# Substitutions in a nanobody against a Micromonospora flavin reductase

Target, the flavin reductase (possibly one domain of it): MRRPHLPLRPLWICAACARPWPCGEARVDLVRRYADDPAGLAGHLAGLLREATTDLDWICPEPPDPATIRRRFLGWSERMRHG

Starting nanobody: EVQLVESGGGLVQPGGSLRLSCAASGRTDNISLRAWYRQAPGKGRELVAGINSKGITRYADSVKGRFTISRDNAKNTLYLQMNSLRPEDTAVYYCVAAFLLYGPSPDDPFGFYHYWGQGTLVTVSS

Folding the sequences together gives this model.
């Protein structure tokens, strides 16, 4: 059975492949899961972004740049809507 | 490179106490997070407690008030004091050291190198 590509908090690395989450496989899985519900995907990712910001602010020596974290969680999904 | 060795696990009755230790060796400077995770049978790993480079701690809601994370920097050792143990605390406990990994440019995501101990079993049963 393939291991699910879920985030390991508070590091926000992929539990399966150790890359920063969302990894490529996680993005594909999310697009498939929300294929008929793009607003639902956006809401889900916004919630995860809030959680990740809190976690990463705690464990990083300096708070991560908010625009960078926003692009990591949200930017890829906008691009995938149009290709 | 970091090696982590846990100790202190065992069998204890509900309401009892255990103290876990995690000795670190190798490269131990610039650790972003030292933490305890646990994994119960059939479940994923979950954070139990962590301490950041500035000494600020956080705990899972399920253990707040019962567990205390601490460290001894002179001995490079992380501790978890577990009081008022419940059967739900039964799990393999892992210690973790994580180091921030920057991407090659300001626009790239960052991640963490992370090192795990072998785990120590805690069983809480009558």
């Amino acid at each position: 059975m393939r291991r699910p590509h879920l985030p390991l908090r508070p590091l926000w690395i992929c539990a399966a492949c150790a890359r920063p989450w969302p990894c490529g496989e996680a993005r594909v899985d999310l697009v498939r899961r929300y294929a008929d519900d793009p607003a639902g995907l956006a809401g889900h990712l916004a919630g995860l972004l809030r959680e990740a910001t809190t976690d990463l602010d705690w464990i990083c020596p300096e708070p991560p740049d908010p625009a960078t974290i926003r692009r990591r969680f949200l930017g890829w999904s906008e691009r995938m809507r149009h290709g | 490179e970091v090696q982590l060795v846990e100790s202190g696990g065992g069998l204890v009755q509900p309401g009892g106490s255990l103290r876990l230790s995690c000795a670190a060796s190798g490269r131990t400077d610039n650790i972003s997070l030292r933490a305890w995770y646990r994994q119960a049978p059939g479940k994923g790993r979950e954070l139990v407690a962590g301490i950041n480079s500035k000494g600020i701690t956080r705990y899972a809601d399920s253990v707040k008030g019962r567990f205390t994370i601490s460290r001894d920097n002179a001995k490079n050792t992380l501790y978890l004091q577990m009081n008022s143990l419940r059967p739900e605390d039964t799990a393999v406990y892992y210690c973790v050291a994580a180091f921030l990994l920057y991407g090659p440019s300001p626009d790239d995501p960052f991640g963490f190198y992370h090192y795990w101990g072998q785990g120590t079993l805690v069983t809480v049963s009558s």

The target site combines loop residues, including L8, P10, L11, I13 and P20, with helical stretches around W58 and R72. Initially, the nanobody's CDR2 gathers around target W58, its framework meets target L8 and P10, and F112 in CDR3 rests against target L11, L56 and I59. Numbering is sequential along each chain and follows no antibody scheme.

Every structure and outcome here comes from a computational prediction, with nothing measured in the lab. Each design is compared with its parent, the best design up to that point.

## D108V/Y113K

This CDR3 pair is predicted to bind better and becomes the parent. Binder D108 has no stable partner, whereas valine reaches target P20 and R72, plausibly because it suits the proline ring and arginine's hydrocarbon stem. Position 113 makes no lasting contact either way, but the two substitutions are not tested separately, so neither can take the credit.

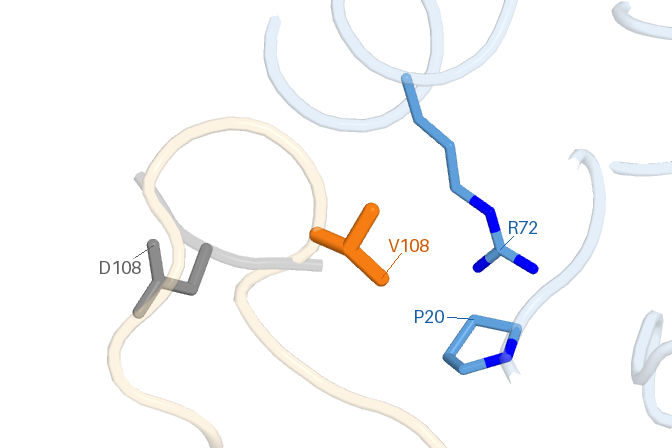
D108V near target P20 and R72, with the old side chain gray, the new one orange and target residues blue. Here and below, any dashes link polar atoms that lie close in one sampled model; the text counts only contacts that most of the models share.

## I56Y/P106Q

With I56Y/P106Q, predicted binding is about unchanged, and the parent stays. In CDR2, I56 lies against target W58 and hydrogen-bonds to it through the backbone, while tyrosine only grazes it. In CDR3, glutamine loses P106's faint contact with target R71. A new salt bridge between binder R58 and target D55 may offset these losses.

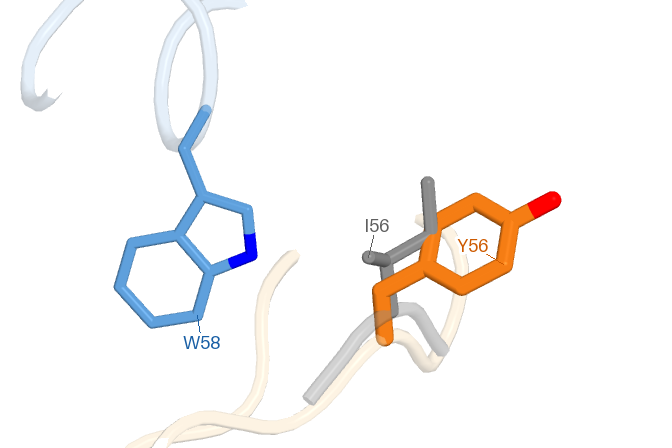
I56Y beside target W58.

## S32N

The CDR1 substitution S32N is predicted to be tolerated but is not kept. Serine and asparagine both just brush target I59 and P61, so exchanging these small polar side chains leaves the interface much as it was.

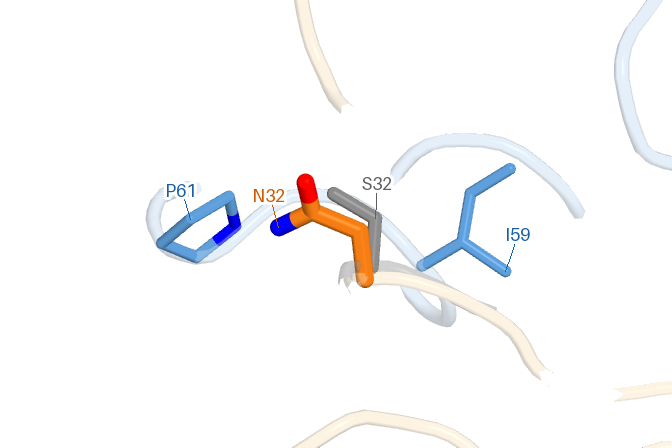
S32N with target I59 and P61.

## N52L

Predicted binding is far weaker with N52L, which is discarded. In CDR2, N52 touches target W58 and hydrogen-bonds to its backbone. Leucine is similar in size and still touches W58, but its side chain cannot form that bond. Binder I56 also loses its hold on W58, suggesting that the polar link helps position the loop. New salt bridges elsewhere do not make up the difference.

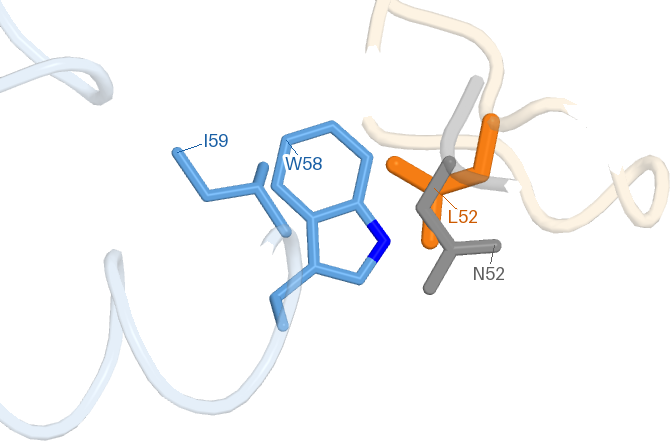
N52L beside target W58 and I59.

## F112Y

F112Y ranks far lower, so phenylalanine stays. Both rings sit in CDR3 against target L11, L56 and I59. Tyrosine's hydroxyl probably fits poorly among these nonpolar side chains, which offer no hydrogen bond to replace those with water. Binder L33 also loses target P10, and binder L100 replaces F110 against target C60.

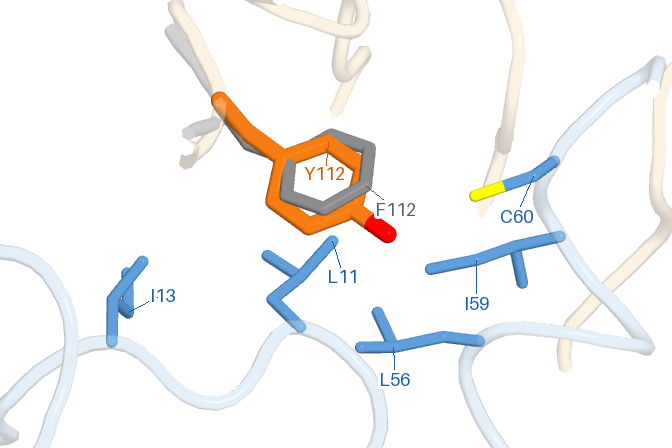
F112Y among target L11, I13, L56, I59 and C60.

## D107W

D107W ranks level with the parent and is not adopted. The CDR3 aspartate only skims target T68, R71 and R72, while tryptophan lies against target R71, G75 and R79. Aromatic rings can stack with arginine, yet the extra contact brings no predicted benefit here.

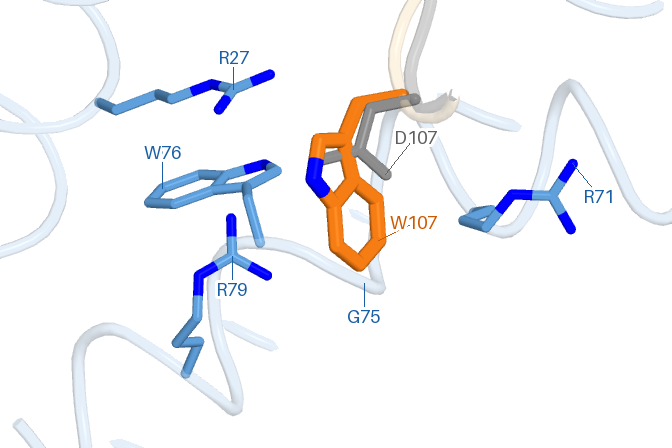
D107W with target R27, R71, G75, W76 and R79.

## R58Y

R58Y in CDR2 is expected to hurt and is dropped. Arginine and tyrosine both lean against target W58. Pairing two aromatic rings is chemically reasonable, and the contacts do not explain the decline.

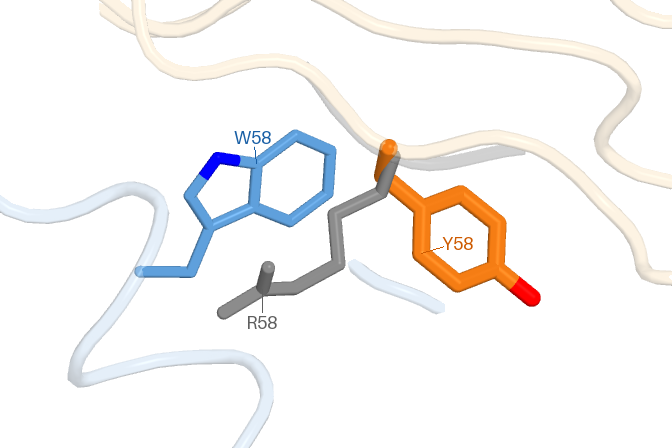
Binder R58Y beside target W58.

## G50W

The G50W design is predicted to bind worse, and the parent stands. Glycine in CDR2 hardly reaches target W58, whereas tryptophan contacts both it and target P10. However, binder L33 and N52 no longer nestle against W58, and I56 loses its backbone hydrogen bond. The large ring appears to displace its neighbours.

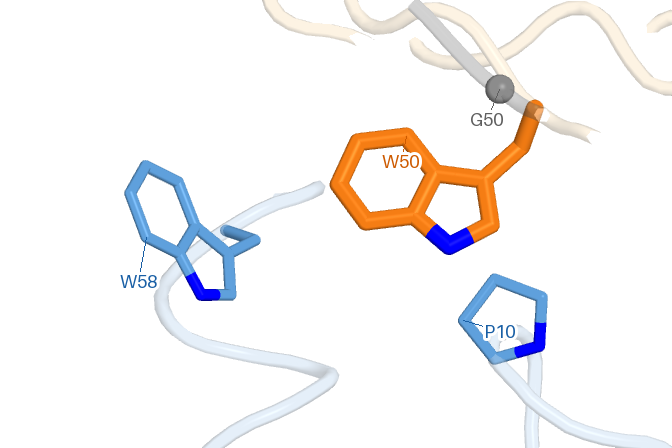
G50W with target P10 and W58.

## V108A

Trimming V108 to alanine leaves predicted binding about the same, and valine is retained. Alanine still meets target P20 and R72, so a methyl group seems sufficient at this CDR3 position. A new salt bridge from binder D107 to target R27 could also compensate for the smaller side chain.

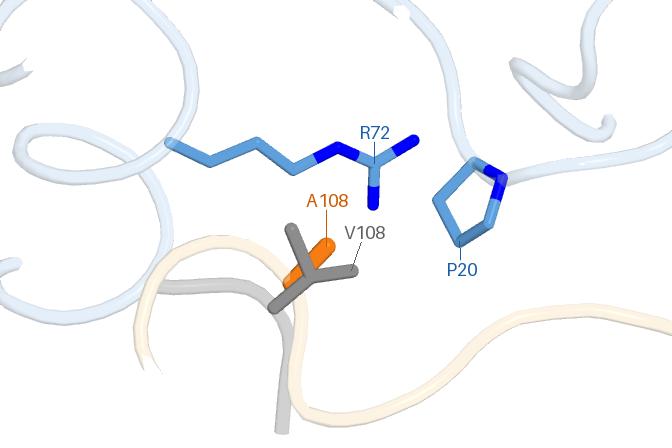
V108A beside target P20 and R72.

## G111T

G111T is predicted to be advantageous and is carried forward. Glycine grazes target P20, and threonine adds only a light touch on target I13. Elsewhere, binder D107 gains a salt bridge with target R71, and binder H114 reaches target L11. Since threonine restricts the backbone more than glycine does, the benefit may come from shaping CDR3.

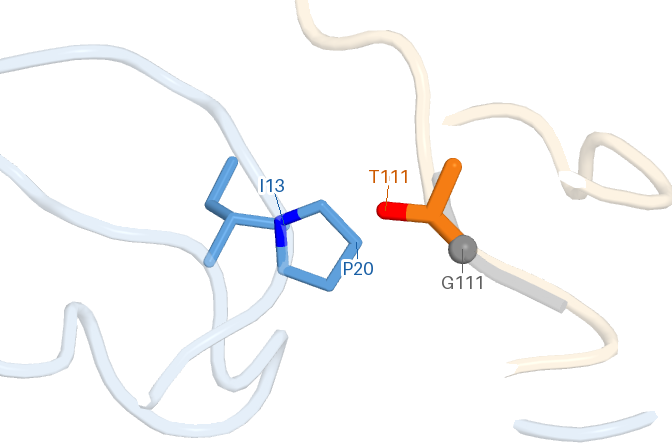
G111T near target I13 and P20.

## H114P

Predicted binding is stronger with H114P, which joins the parent. Histidine and proline both contact target L11 and I13, while binder F112 gains target C60 and binder L33 loses target L11. A more compact residue may let CDR3 settle better on this nonpolar patch, although the contacts give no clear cause.

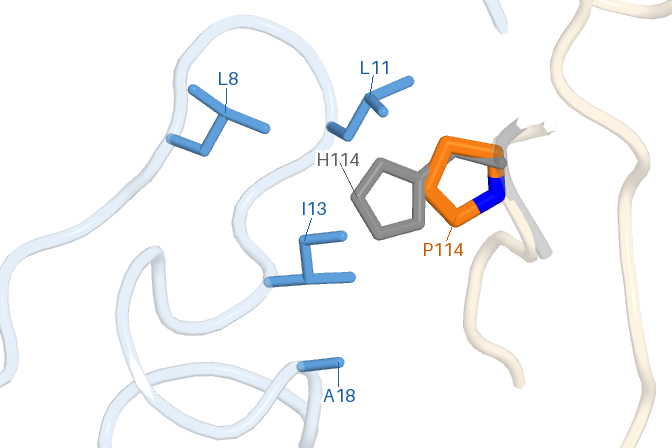
H114P with target L8, L11, I13 and A18.

## R58A

R58A is predicted to be tolerated, without displacing the parent. Binder R58 now hydrogen-bonds to the backbone of target T54 as well as touching target W58. Alanine keeps only the W58 contact, suggesting that both the bond and the positive charge are dispensable.

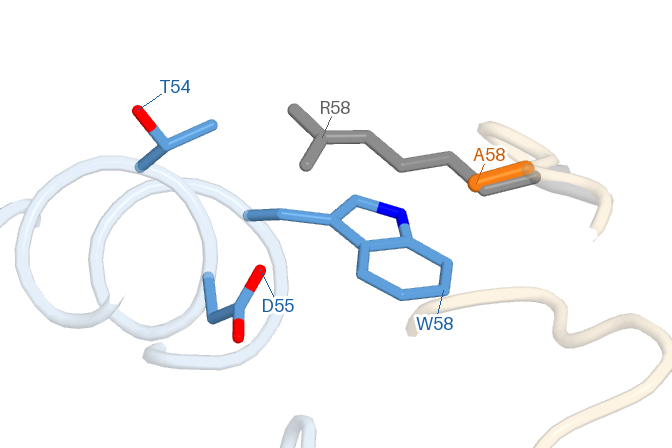
Binder R58A near target T54, D55 and W58.

## P114D

P114D ranks about the same, so proline remains. Aspartate keeps contact with target I13 but not L11, and binder F110 loses target P64 and I69. Because a charged residue does about as well here, the earlier gain may owe more to replacing histidine with something smaller than to proline's rigidity or nonpolar character.

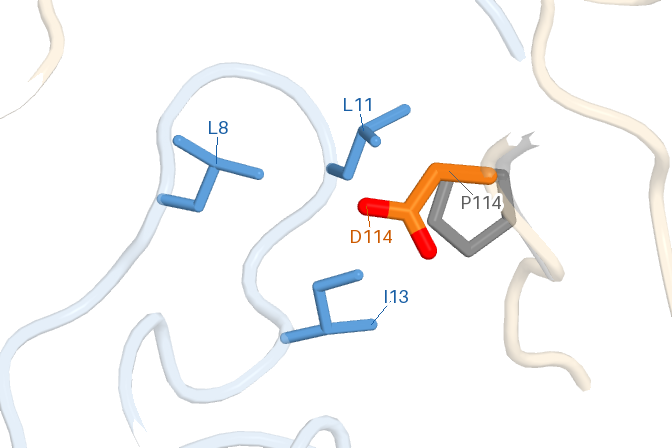
P114D beside target L8, L11 and I13.

## R58T

R58T is expected neither to help nor to hurt and is set aside. Like alanine, threonine gives up the bond to target T54 while staying against target W58. Small residues and flexible arginine all fit, so tyrosine's difficulty in an earlier parent may reflect its rigid bulk.

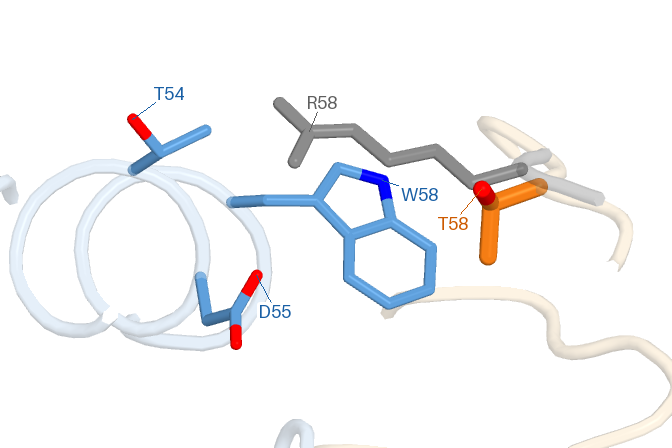
Binder R58T with target T54, D55 and W58.

## N52S

The N52S design is predicted to bind about as well as the parent, which is kept. Serine preserves both the contact with target W58 and the hydrogen bond to its backbone. Binder K54 gains bonds to the backbone of target D57 and C60, while binder R58 loses its bond to target T54. Set beside leucine, serine suggests that hydrogen bonding matters more than size at position 52.

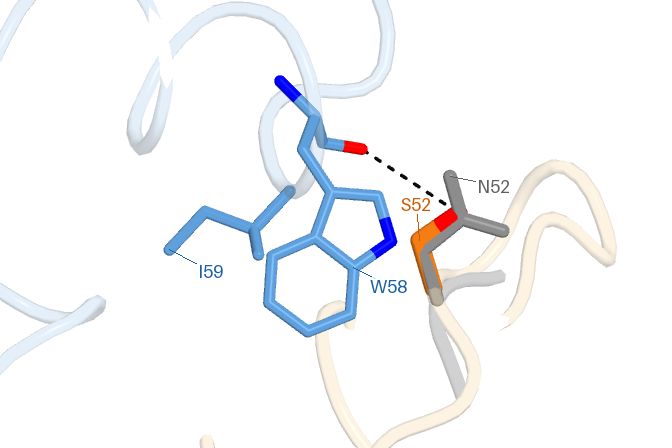
N52S beside target W58 and I59.

## V108I/P114H

The pair V108I/P114H ranks lower and is not carried forward. Isoleucine keeps target P20 but loses R72. Histidine still meets target L11 and I13, but binder F112 loses target C60, and framework W116 loses target L8. Restoring histidine undoes an earlier gain and probably contributes, while isoleucine's own effect is unknown.

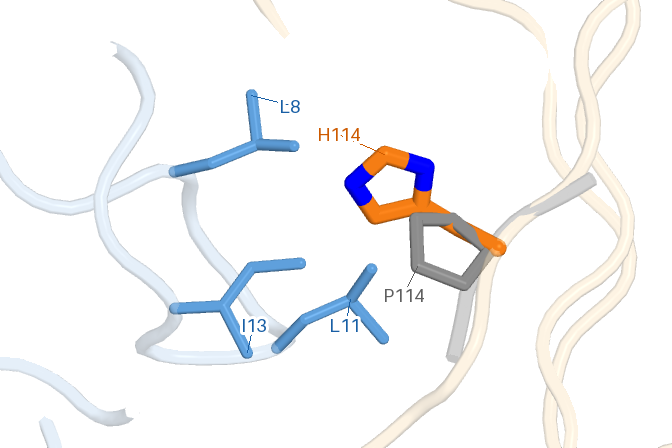
P114H with target L8, L11 and I13.

## S32W/I51L

S32W/I51L makes little difference to predicted binding, and the parent stays. In CDR1, tryptophan replaces serine's glancing contact with target I59 by resting on target C60 and P61. Position 51 in CDR2 remains at the fringe of target W58. Binder F110 loses target L56, C60 and P64, so gains in one loop may be cancelled in another.

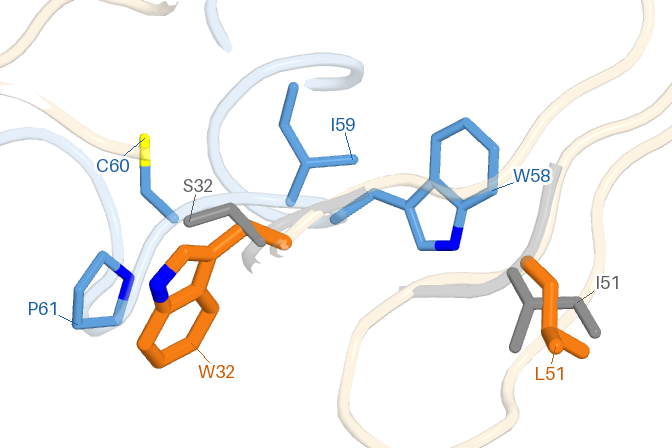
S32W/I51L near target W58, I59, C60 and P61.

## The final design: D108V/G111T/Y113K/H114P

The best design carries these four CDR3 substitutions. It ranks far higher than the start, and its interface is predicted with confidence.

Final nanobody: EVQLVESGGGLVQPGGSLRLSCAASGRTDNISLRAWYRQAPGKGRELVAGINSKGITRYADSVKGRFTISRDNAKNTLYLQMNSLRPEDTAVYYCVAAFLLYGPSPDVPFTFKPYWGQGTLVTVSS

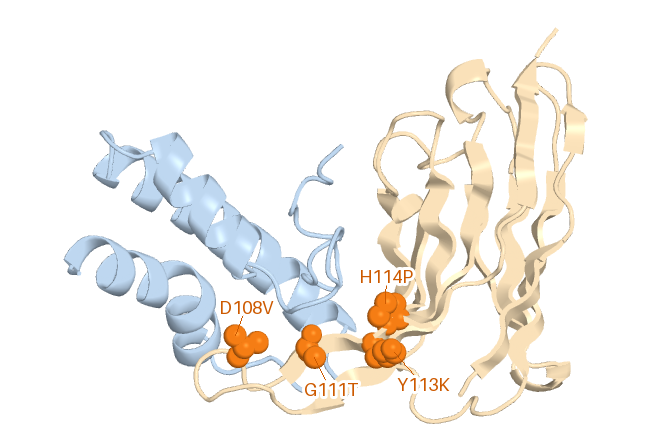
The whole final complex, with the target pale blue, the binder pale orange and side chains that differ from the start as orange spheres.

## What this target wants from a binder

The predictions favor a largely nonpolar interface secured by hydrogen bonds involving the backbone. Binder L33, N52 and I56 surround target W58, while F110 and F112 cover the patch around target L56 and C60. Framework Y37, L47 and W116 meet the target loop from L8 to P10.

The clearest preferences on the binder are phenylalanine over tyrosine at 112 and a small hydrogen-bonding residue, asparagine or serine, at 52. In CDR3, the predictions also favor valine or alanine at 108, threonine over glycine at 111, and proline or aspartate over histidine at 114. Binder position 58 accepts arginine, alanine or threonine.

The modelled results argue against leucine at 52, a hydroxyl on the ring at 112, tryptophan at 50 and tyrosine at 58. Extra contact alone is not enough, since the designs with tryptophan at 32 or 107 reach new target residues without ranking higher.